# Redesigning a minibinder for a tRNA methyltransferase

The target was tRNA (adenine(22)-N(1))-methyltransferase from an unclassified Pseudomonas.

Target sequence: MNENTLSQRLERVAAHVPQGARLADIGSDHGYLPIALKLRGIIVGAIAGEVARTPFQSAQRMVRKHELQDVIDVRLGSGLSVLQPDDAVGAVTMCGMGGETIRDILAADHQRLSGNELLVLQPNVREWVTRGWLNDHGYRIVHEEMLEENAFTYEIVVARRGDGPRYTPQECYFGPLLMAERSPLFLAKWRLNLQRKQRVMASWPKARDVPEAKRQEVGQQVQWITELLG

Starting binder: SKREKKIKKIIELFKEFAKARKVSPEIRKQIKAFEKNIKDLSNSELKNAFDRLLEEAEEDEDSPDGENSEEADELEEEIKKILDELF

This is the structural model for those sequences.
């Protein structure tokens, strides 16, 4: 992957970034996404946020290589803390991180968002944690999709602030729009997940201590997946 | 090449990690499929794929408590170090 050839996962994220927006890409990977979008004429500018110095310096170097330092601002900071009121961000991307990490980034500094931004999120795991936060904070999920790349299934969640249905915990777990579609990839994911969870539960008599909260969580998930597939 | 040597080392360490962690059959199948395509991936795609595998293993509750978790943690840290060197 490079700034001209994004992975299929990041191409699907890029496809949701609005034409003419200023992008905030949080946890940027060498600035590949904002650089690619700027070179394609999709965005007017970007903020690439990095929490650690080495990735920060790498992104700065890549932006300079393409002579884009006047329109892509690489900032060192934790999550959304890099945003300023006059940044005029129209879209936010957070990709390739866990659902709890995305939730924590949003929870820490969501007040730095004007409320007009489109959120394009790609949680790697525990996607339901991200959906739950969106549901609890006035966001509507406007698009969901799944793809397979390099033997992994990826999910993309697109959301914006606005009126919409409140989702149940079950809908947050599976993805309300993914549930409605029931694609072959969606069903395959949950068939495998069910087998995996059932094997885990069968191993619990041999395990030392499994917290009661964990037992109830997995038990609930097995019940939900069984109902989904049934 | 220097890159090829690092990729081979990461693969070996990850297989040892998977053994130490006793990851589920689903994760072992994912590792096998990933290994087939690894030479065609950029450094960034490699890092993302390995990070995803580590996240899946963390979510994998088939891993036993006890003596192998410290070994798996040490292997995970070594893998992350080599991945950072690819950048």

All structures and effects on binding described here came from computational prediction, not laboratory measurement.

## 1. N48E/D60S

Against the target, N48E/D60S was predicted to perform far worse than its parent, the starting design. Binder Asn48 had hydrogen-bonded to target Tyr154, and binder Asp60 had formed a salt bridge with target Arg196. The mutant could not be placed reliably, but serine lacks the charge that bridge required.

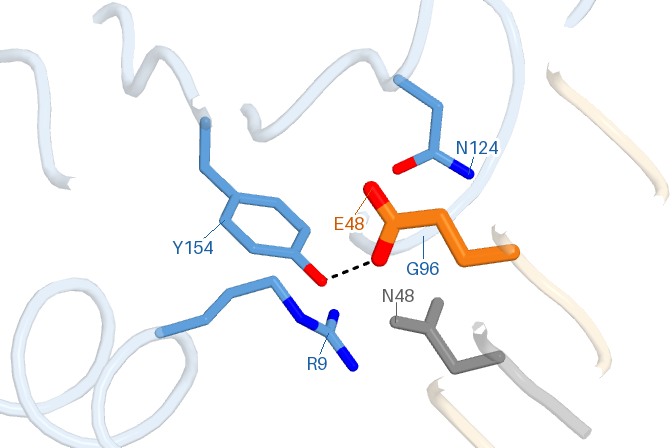
N48E near target Asn124 and Tyr154, with the old side chain gray, the new one orange and target residues blue. Only one of the repeated predictions is pictured each time, with dashes for its possible hydrogen bonds; the text follows the consensus of the predictions, so the two can differ.

## 2. A49Y/E55K/D60K/E61F

With A49Y/E55K/D60K/E61F, modelled binding was much weaker than the parent's, and no dependable pose emerged. Binder Asp60 and Glu61 had paired with target Arg196 and Lys214. Removing those acids and adding lysines probably suited this basic surface poorly.

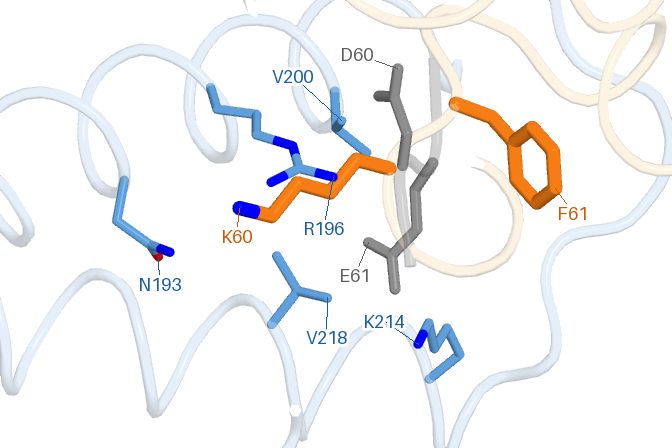
E61F and D60K laid onto the parent's pose, near target Arg196, Val200 and Lys214.

## 3. I27E/E45F

After I27E/E45F, predicted affinity was far lower. Binder Glu27 gained a salt bridge to target Arg196, and binder Phe45 lay against target Asn150 and Phe152. However, the binder shifted, and its Gln30 left target Phe152 while its Ser42 lost a hydrogen bond to target Met1. The new contacts may not have repaid that rearrangement.

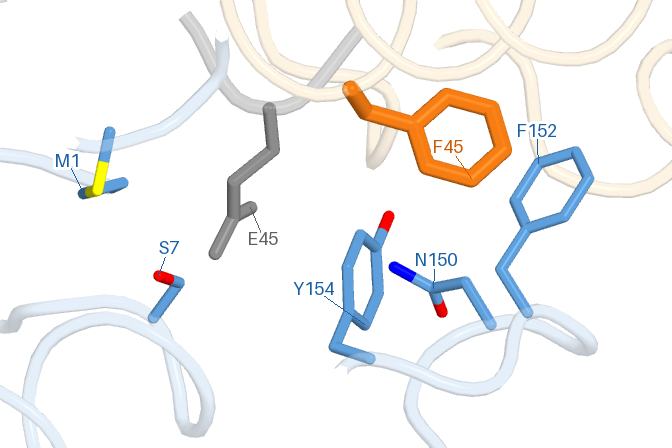
E45F near target Asn150 and Phe152.

## 4. E45K/L53I/E59A/D65T

Swapping in E45K/L53I/E59A/D65T left a much weaker predicted binder with an uncertain placement. Lysine at binder position 45 might have relieved repulsion from target Glu149. The mutant also altered binder Leu53, which had rested on target Phe152, and removed the acid that paired with target Arg126, so no single cause stood out.

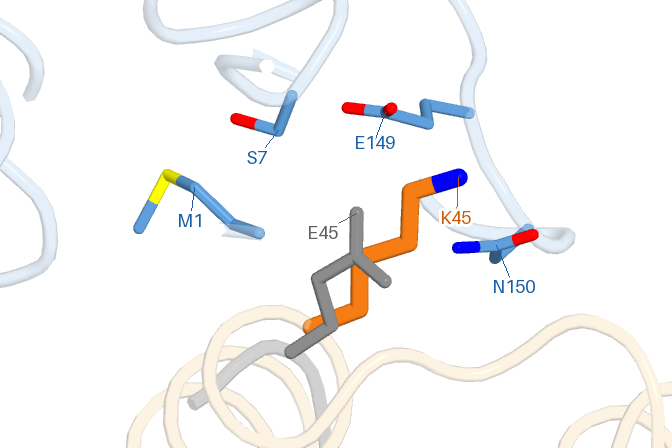
E45K near target Met1 and Glu149.

## 5. Q30P/E59A

Following Q30P/E59A, the binder was expected to bind about as strongly as before, and the parent was kept. Binder Pro30 maintained contact with target Phe152 and added Ala151. Binder Ala59 gave up the salt bridge to target Arg126 but still nestled against it and Val125, suggesting that this bridge was dispensable here.

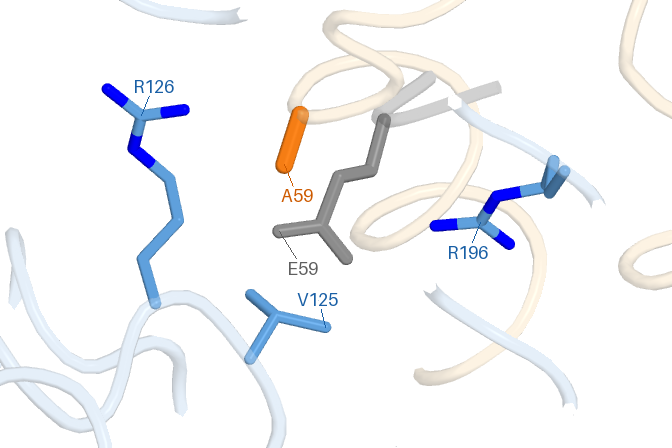
E59A near target Val125 and Arg126.

## 6. E26P/E45I

The E26P/E45I mutant was predicted to perform worse than the parent. Binder Pro26 still touched target Leu192 and Arg196 but could not keep glutamate's salt bridge to Arg199. Binder Ile45 removed a charge near target Glu149 and met Met1 and Ser7. The lost bridge, or proline's strain on a helix, may have outweighed that relief.

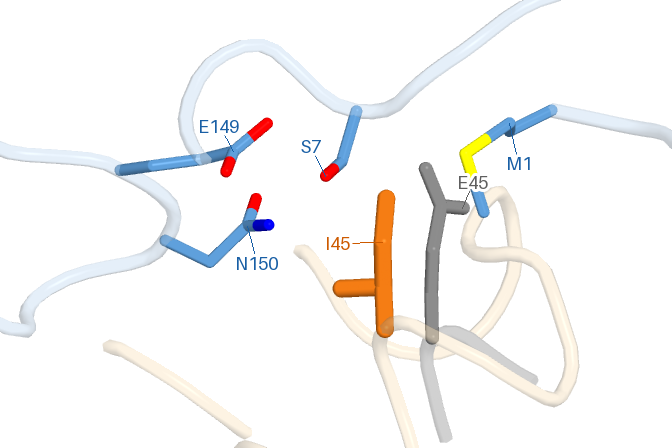
E45I near target Met1, Ser7 and Glu149.

## 7. E56Y/E59Y/D65V/F87H

Comparing E56Y/E59Y/D65V/F87H with the parent, computed binding was far weaker, without a trustworthy pose. Binder Glu56 and Glu59 had paired with target Arg196 and Arg126. Neutral, bulky tyrosines could not reproduce those salt bridges, a plausible contributor to the decline.

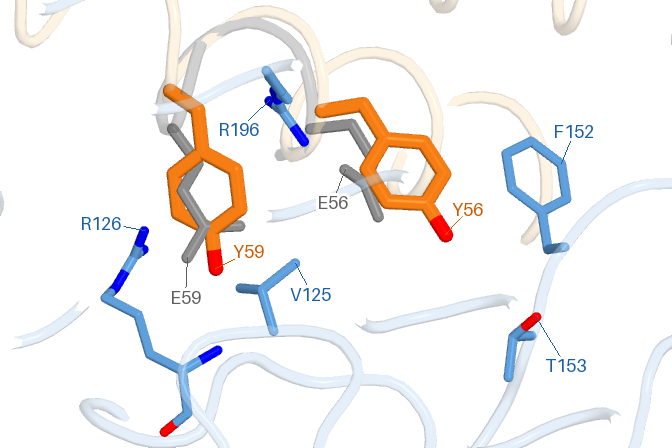
E59Y and E56Y laid onto the parent's pose, near target Arg126 and Arg196.

## 8. P25D/S44L/N48Q/D60E

After P25D/S44L/N48Q/D60E, modelled affinity was lower. Binder Glu60 preserved the bridge to target Arg196, but binder Asp25 lost proline's contact with target Arg199. Binder Leu44 and Gln48 gave up hydrogen bonds to target Asp29 and Tyr154, respectively. Glutamine shares asparagine's amide, so its extra length may have misplaced that group.

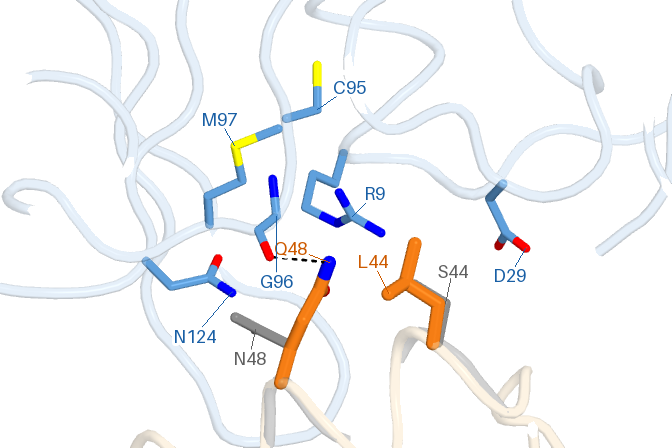
N48Q and S44L near target Asp29 and Asn124, with the old binder laid onto the new pose.

## 9. N37K/A49L

Introducing N37K/A49L produced a much stronger predicted binder, which became the parent. Binder Ala49 had only grazed target Phe152, whereas leucine packed against the ring. The pose shifted, bringing binder Phe34 onto the same ring and letting binder Glu45 hydrogen-bond to target Asn150, while binder Ser42 left target Met1.

Binder position 37 made no lasting contact before or after. Better nonpolar packing around target Phe152 was therefore the likelier explanation, although neither replacement was tested alone.

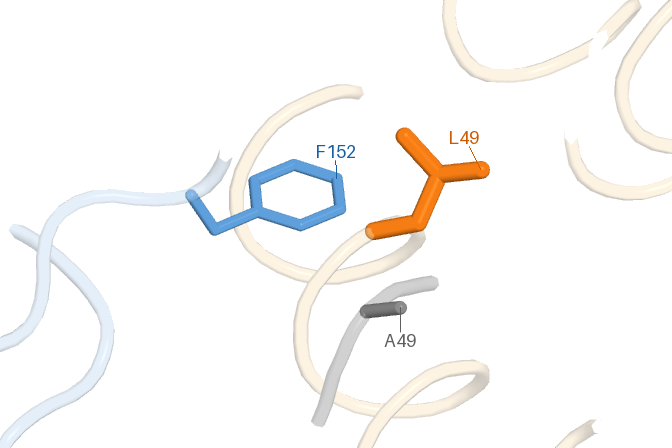
A49L beside target Phe152, with the old binder laid onto the new pose.

## 10. S24W/R52I/E59Q/E67Q

Following S24W/R52I/E59Q/E67Q, predicted binding was weaker than the new parent's. Binder Arg52 had hydrogen-bonded to the backbone of target Asn124 and Thr153, which isoleucine's side chain could not do. Binder Gln59 lost glutamate's salt bridges, by now with target Arg196 and Lys197. The pose shifted, and these polar losses probably mattered more than binder Trp24 and Gln67, which found no stable partners.

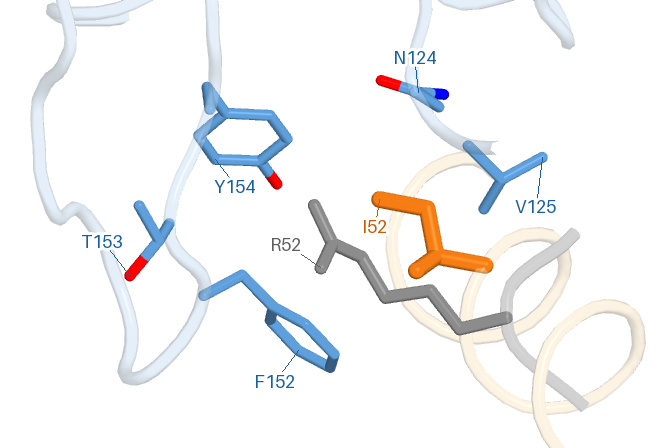
R52I near target Asn124, Phe152 and Thr153.

## 11. E26A/E61R/D62E/E85Y

Against the target, E26A/E61R/D62E/E85Y was computed to perform worse than the parent. These positions made at most glancing contacts, before or after. Elsewhere, binder Glu55 and Glu58 disengaged from target Arg126, but the local contacts offered no clear explanation.

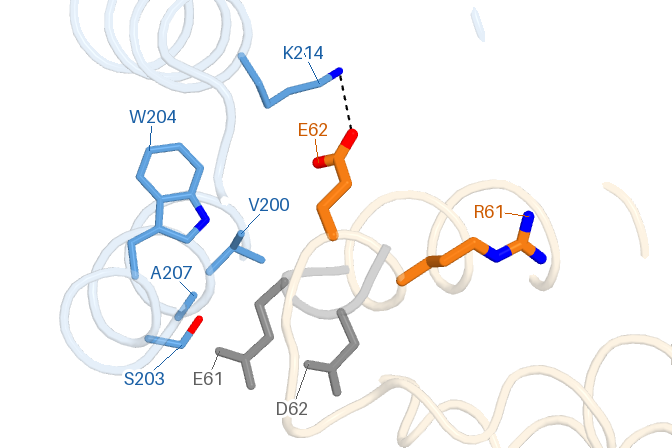
D62E and E61R near target Trp204, Ala207 and Lys214.

## 12. S24D/R52H

Set beside the parent, S24D/R52H was predicted to bind far more weakly. Binder Asp24 formed salt bridges with target Arg196 and Arg199. Binder His52 kept a backbone hydrogen bond to target Asn124 but lost the one to Thr153. As the pose moved, binder Asn48 stopped packing on target Asn124 and Tyr154, perhaps costing more than the bridges supplied.

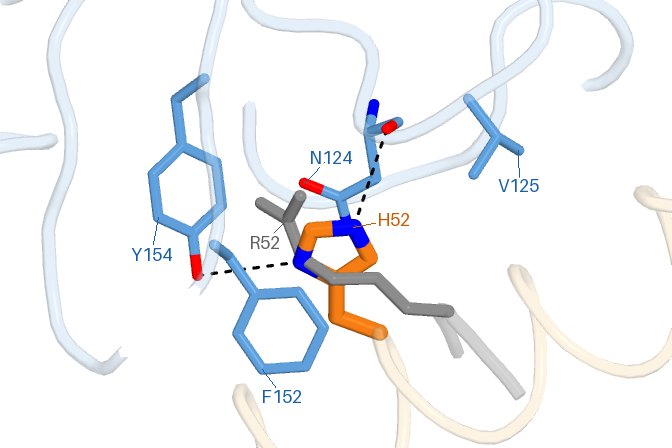
R52H near target Asn124, Phe152 and Tyr154, with the old binder laid onto the new pose.

## 13. R52L/E59Y/D60Q/E85H

After R52L/E59Y/D60Q/E85H, expected affinity fell sharply. Binder Leu52 retained packing on target Val125 and Phe152 but lost arginine's hydrogen bonds. Binder Tyr59 traded its salt bridges for contact with target Val218 and a hydrogen bond to Gln221. As in mutant 10, positions 52 and 59 changed together, so their costs could not be separated.

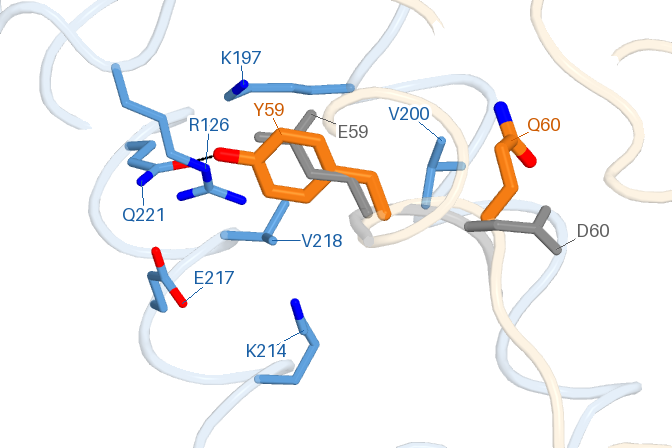
E59Y and D60Q near target Lys197, Val200, Val218 and Gln221.

## 14. S24D/K47R

Swapping in S24D/K47R left a far weaker binder in the model. Binder Asp24 again paired with target Arg199, while binder Arg47, like the lysine before it, only brushed target Gly96 and Asn124. Binder Glu55 lost contact with target Arg126, which hardly explained so large a drop. Both S24D mutants had now fared badly, casting suspicion on that aspartate.

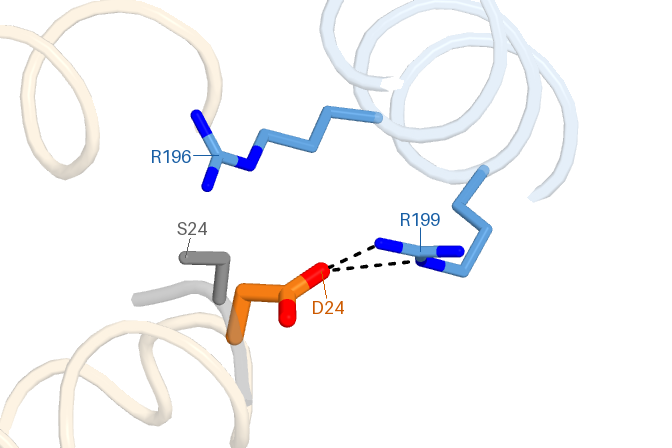
S24D near target Arg196 and Arg199.

## 15. E45I/N48H/S63E/F87Q

Following E45I/N48H/S63E/F87Q, the binder was predicted to bind more strongly, and it became the parent. Binder His48 kept asparagine's packing and its hydrogen bond to target Tyr154, and added one to the backbone of target Asn124. A ring able to both pack and hydrogen-bond plausibly suited this site.

Binder Ile45 packed on target Asn150 instead of hydrogen-bonding to it, binder Gln87 moved from target Asp29 to Pro55, and binder Glu63 sat near the like-charged target Asp209. No replacement was isolated, and E45I had also appeared in the unsuccessful mutant 6.

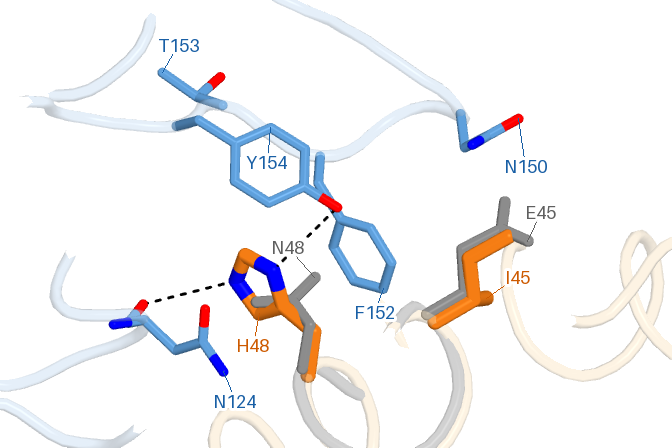
N48H and E45I near target Asn124, Asn150, Phe152 and Tyr154.

## 16. K22E/D40K/L49E/E56M

The K22E/D40K/L49E/E56M mutant was predicted to perform far worse than the parent, and its position on the target was unresolved. Binder Glu49 put a charge where leucine had covered target Phe152, and binder Met56 removed an acid paired with target Arg196. Either could have destabilized the interface.

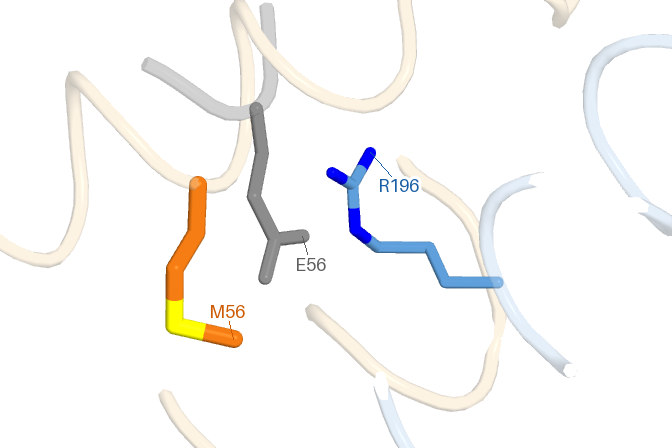
E56M laid onto the parent's pose, beside target Arg196.

## What the target favored

The best design was mutant 15, carrying N37K/E45I/N48H/A49L/S63E/F87Q. It was predicted to bind far better than the starting design, with a confidently modelled interface.

Final binder: SKREKKIKKIIELFKEFAKARKVSPEIRKQIKAFEKKIKDLSNSILKHLFDRLLEEAEEDEDEPDGENSEEADELEEEIKKILDELQ

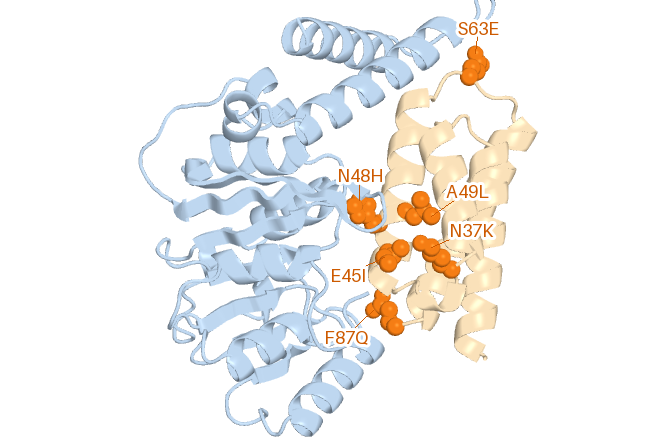
The final complex, with the target pale blue, the binder pale orange and side chains that differ from the start shown as orange spheres.

The predictions favored nonpolar cover for target Phe152, supplied by binder Leu49 and Phe34. Beside it, they favored a side chain that could both pack and hydrogen-bond, as binder His48 did with target Asn124 and Tyr154. Arginine seemed worth keeping at binder position 52, against target Val125, since every mutant replacing it fared worse.

The target's basic residues appeared to want acids: binder Glu56 and Glu59 at target Arg196, with Glu59 also reaching Lys197, and binder Glu58 at target Arg126.

Although replacements were always tested in groups, the predictions argued against a charge at binder position 49, aspartate at 24, and removing the acid at 56. New salt bridges alone were a poor guide, as several appeared in mutants with much weaker predicted binding.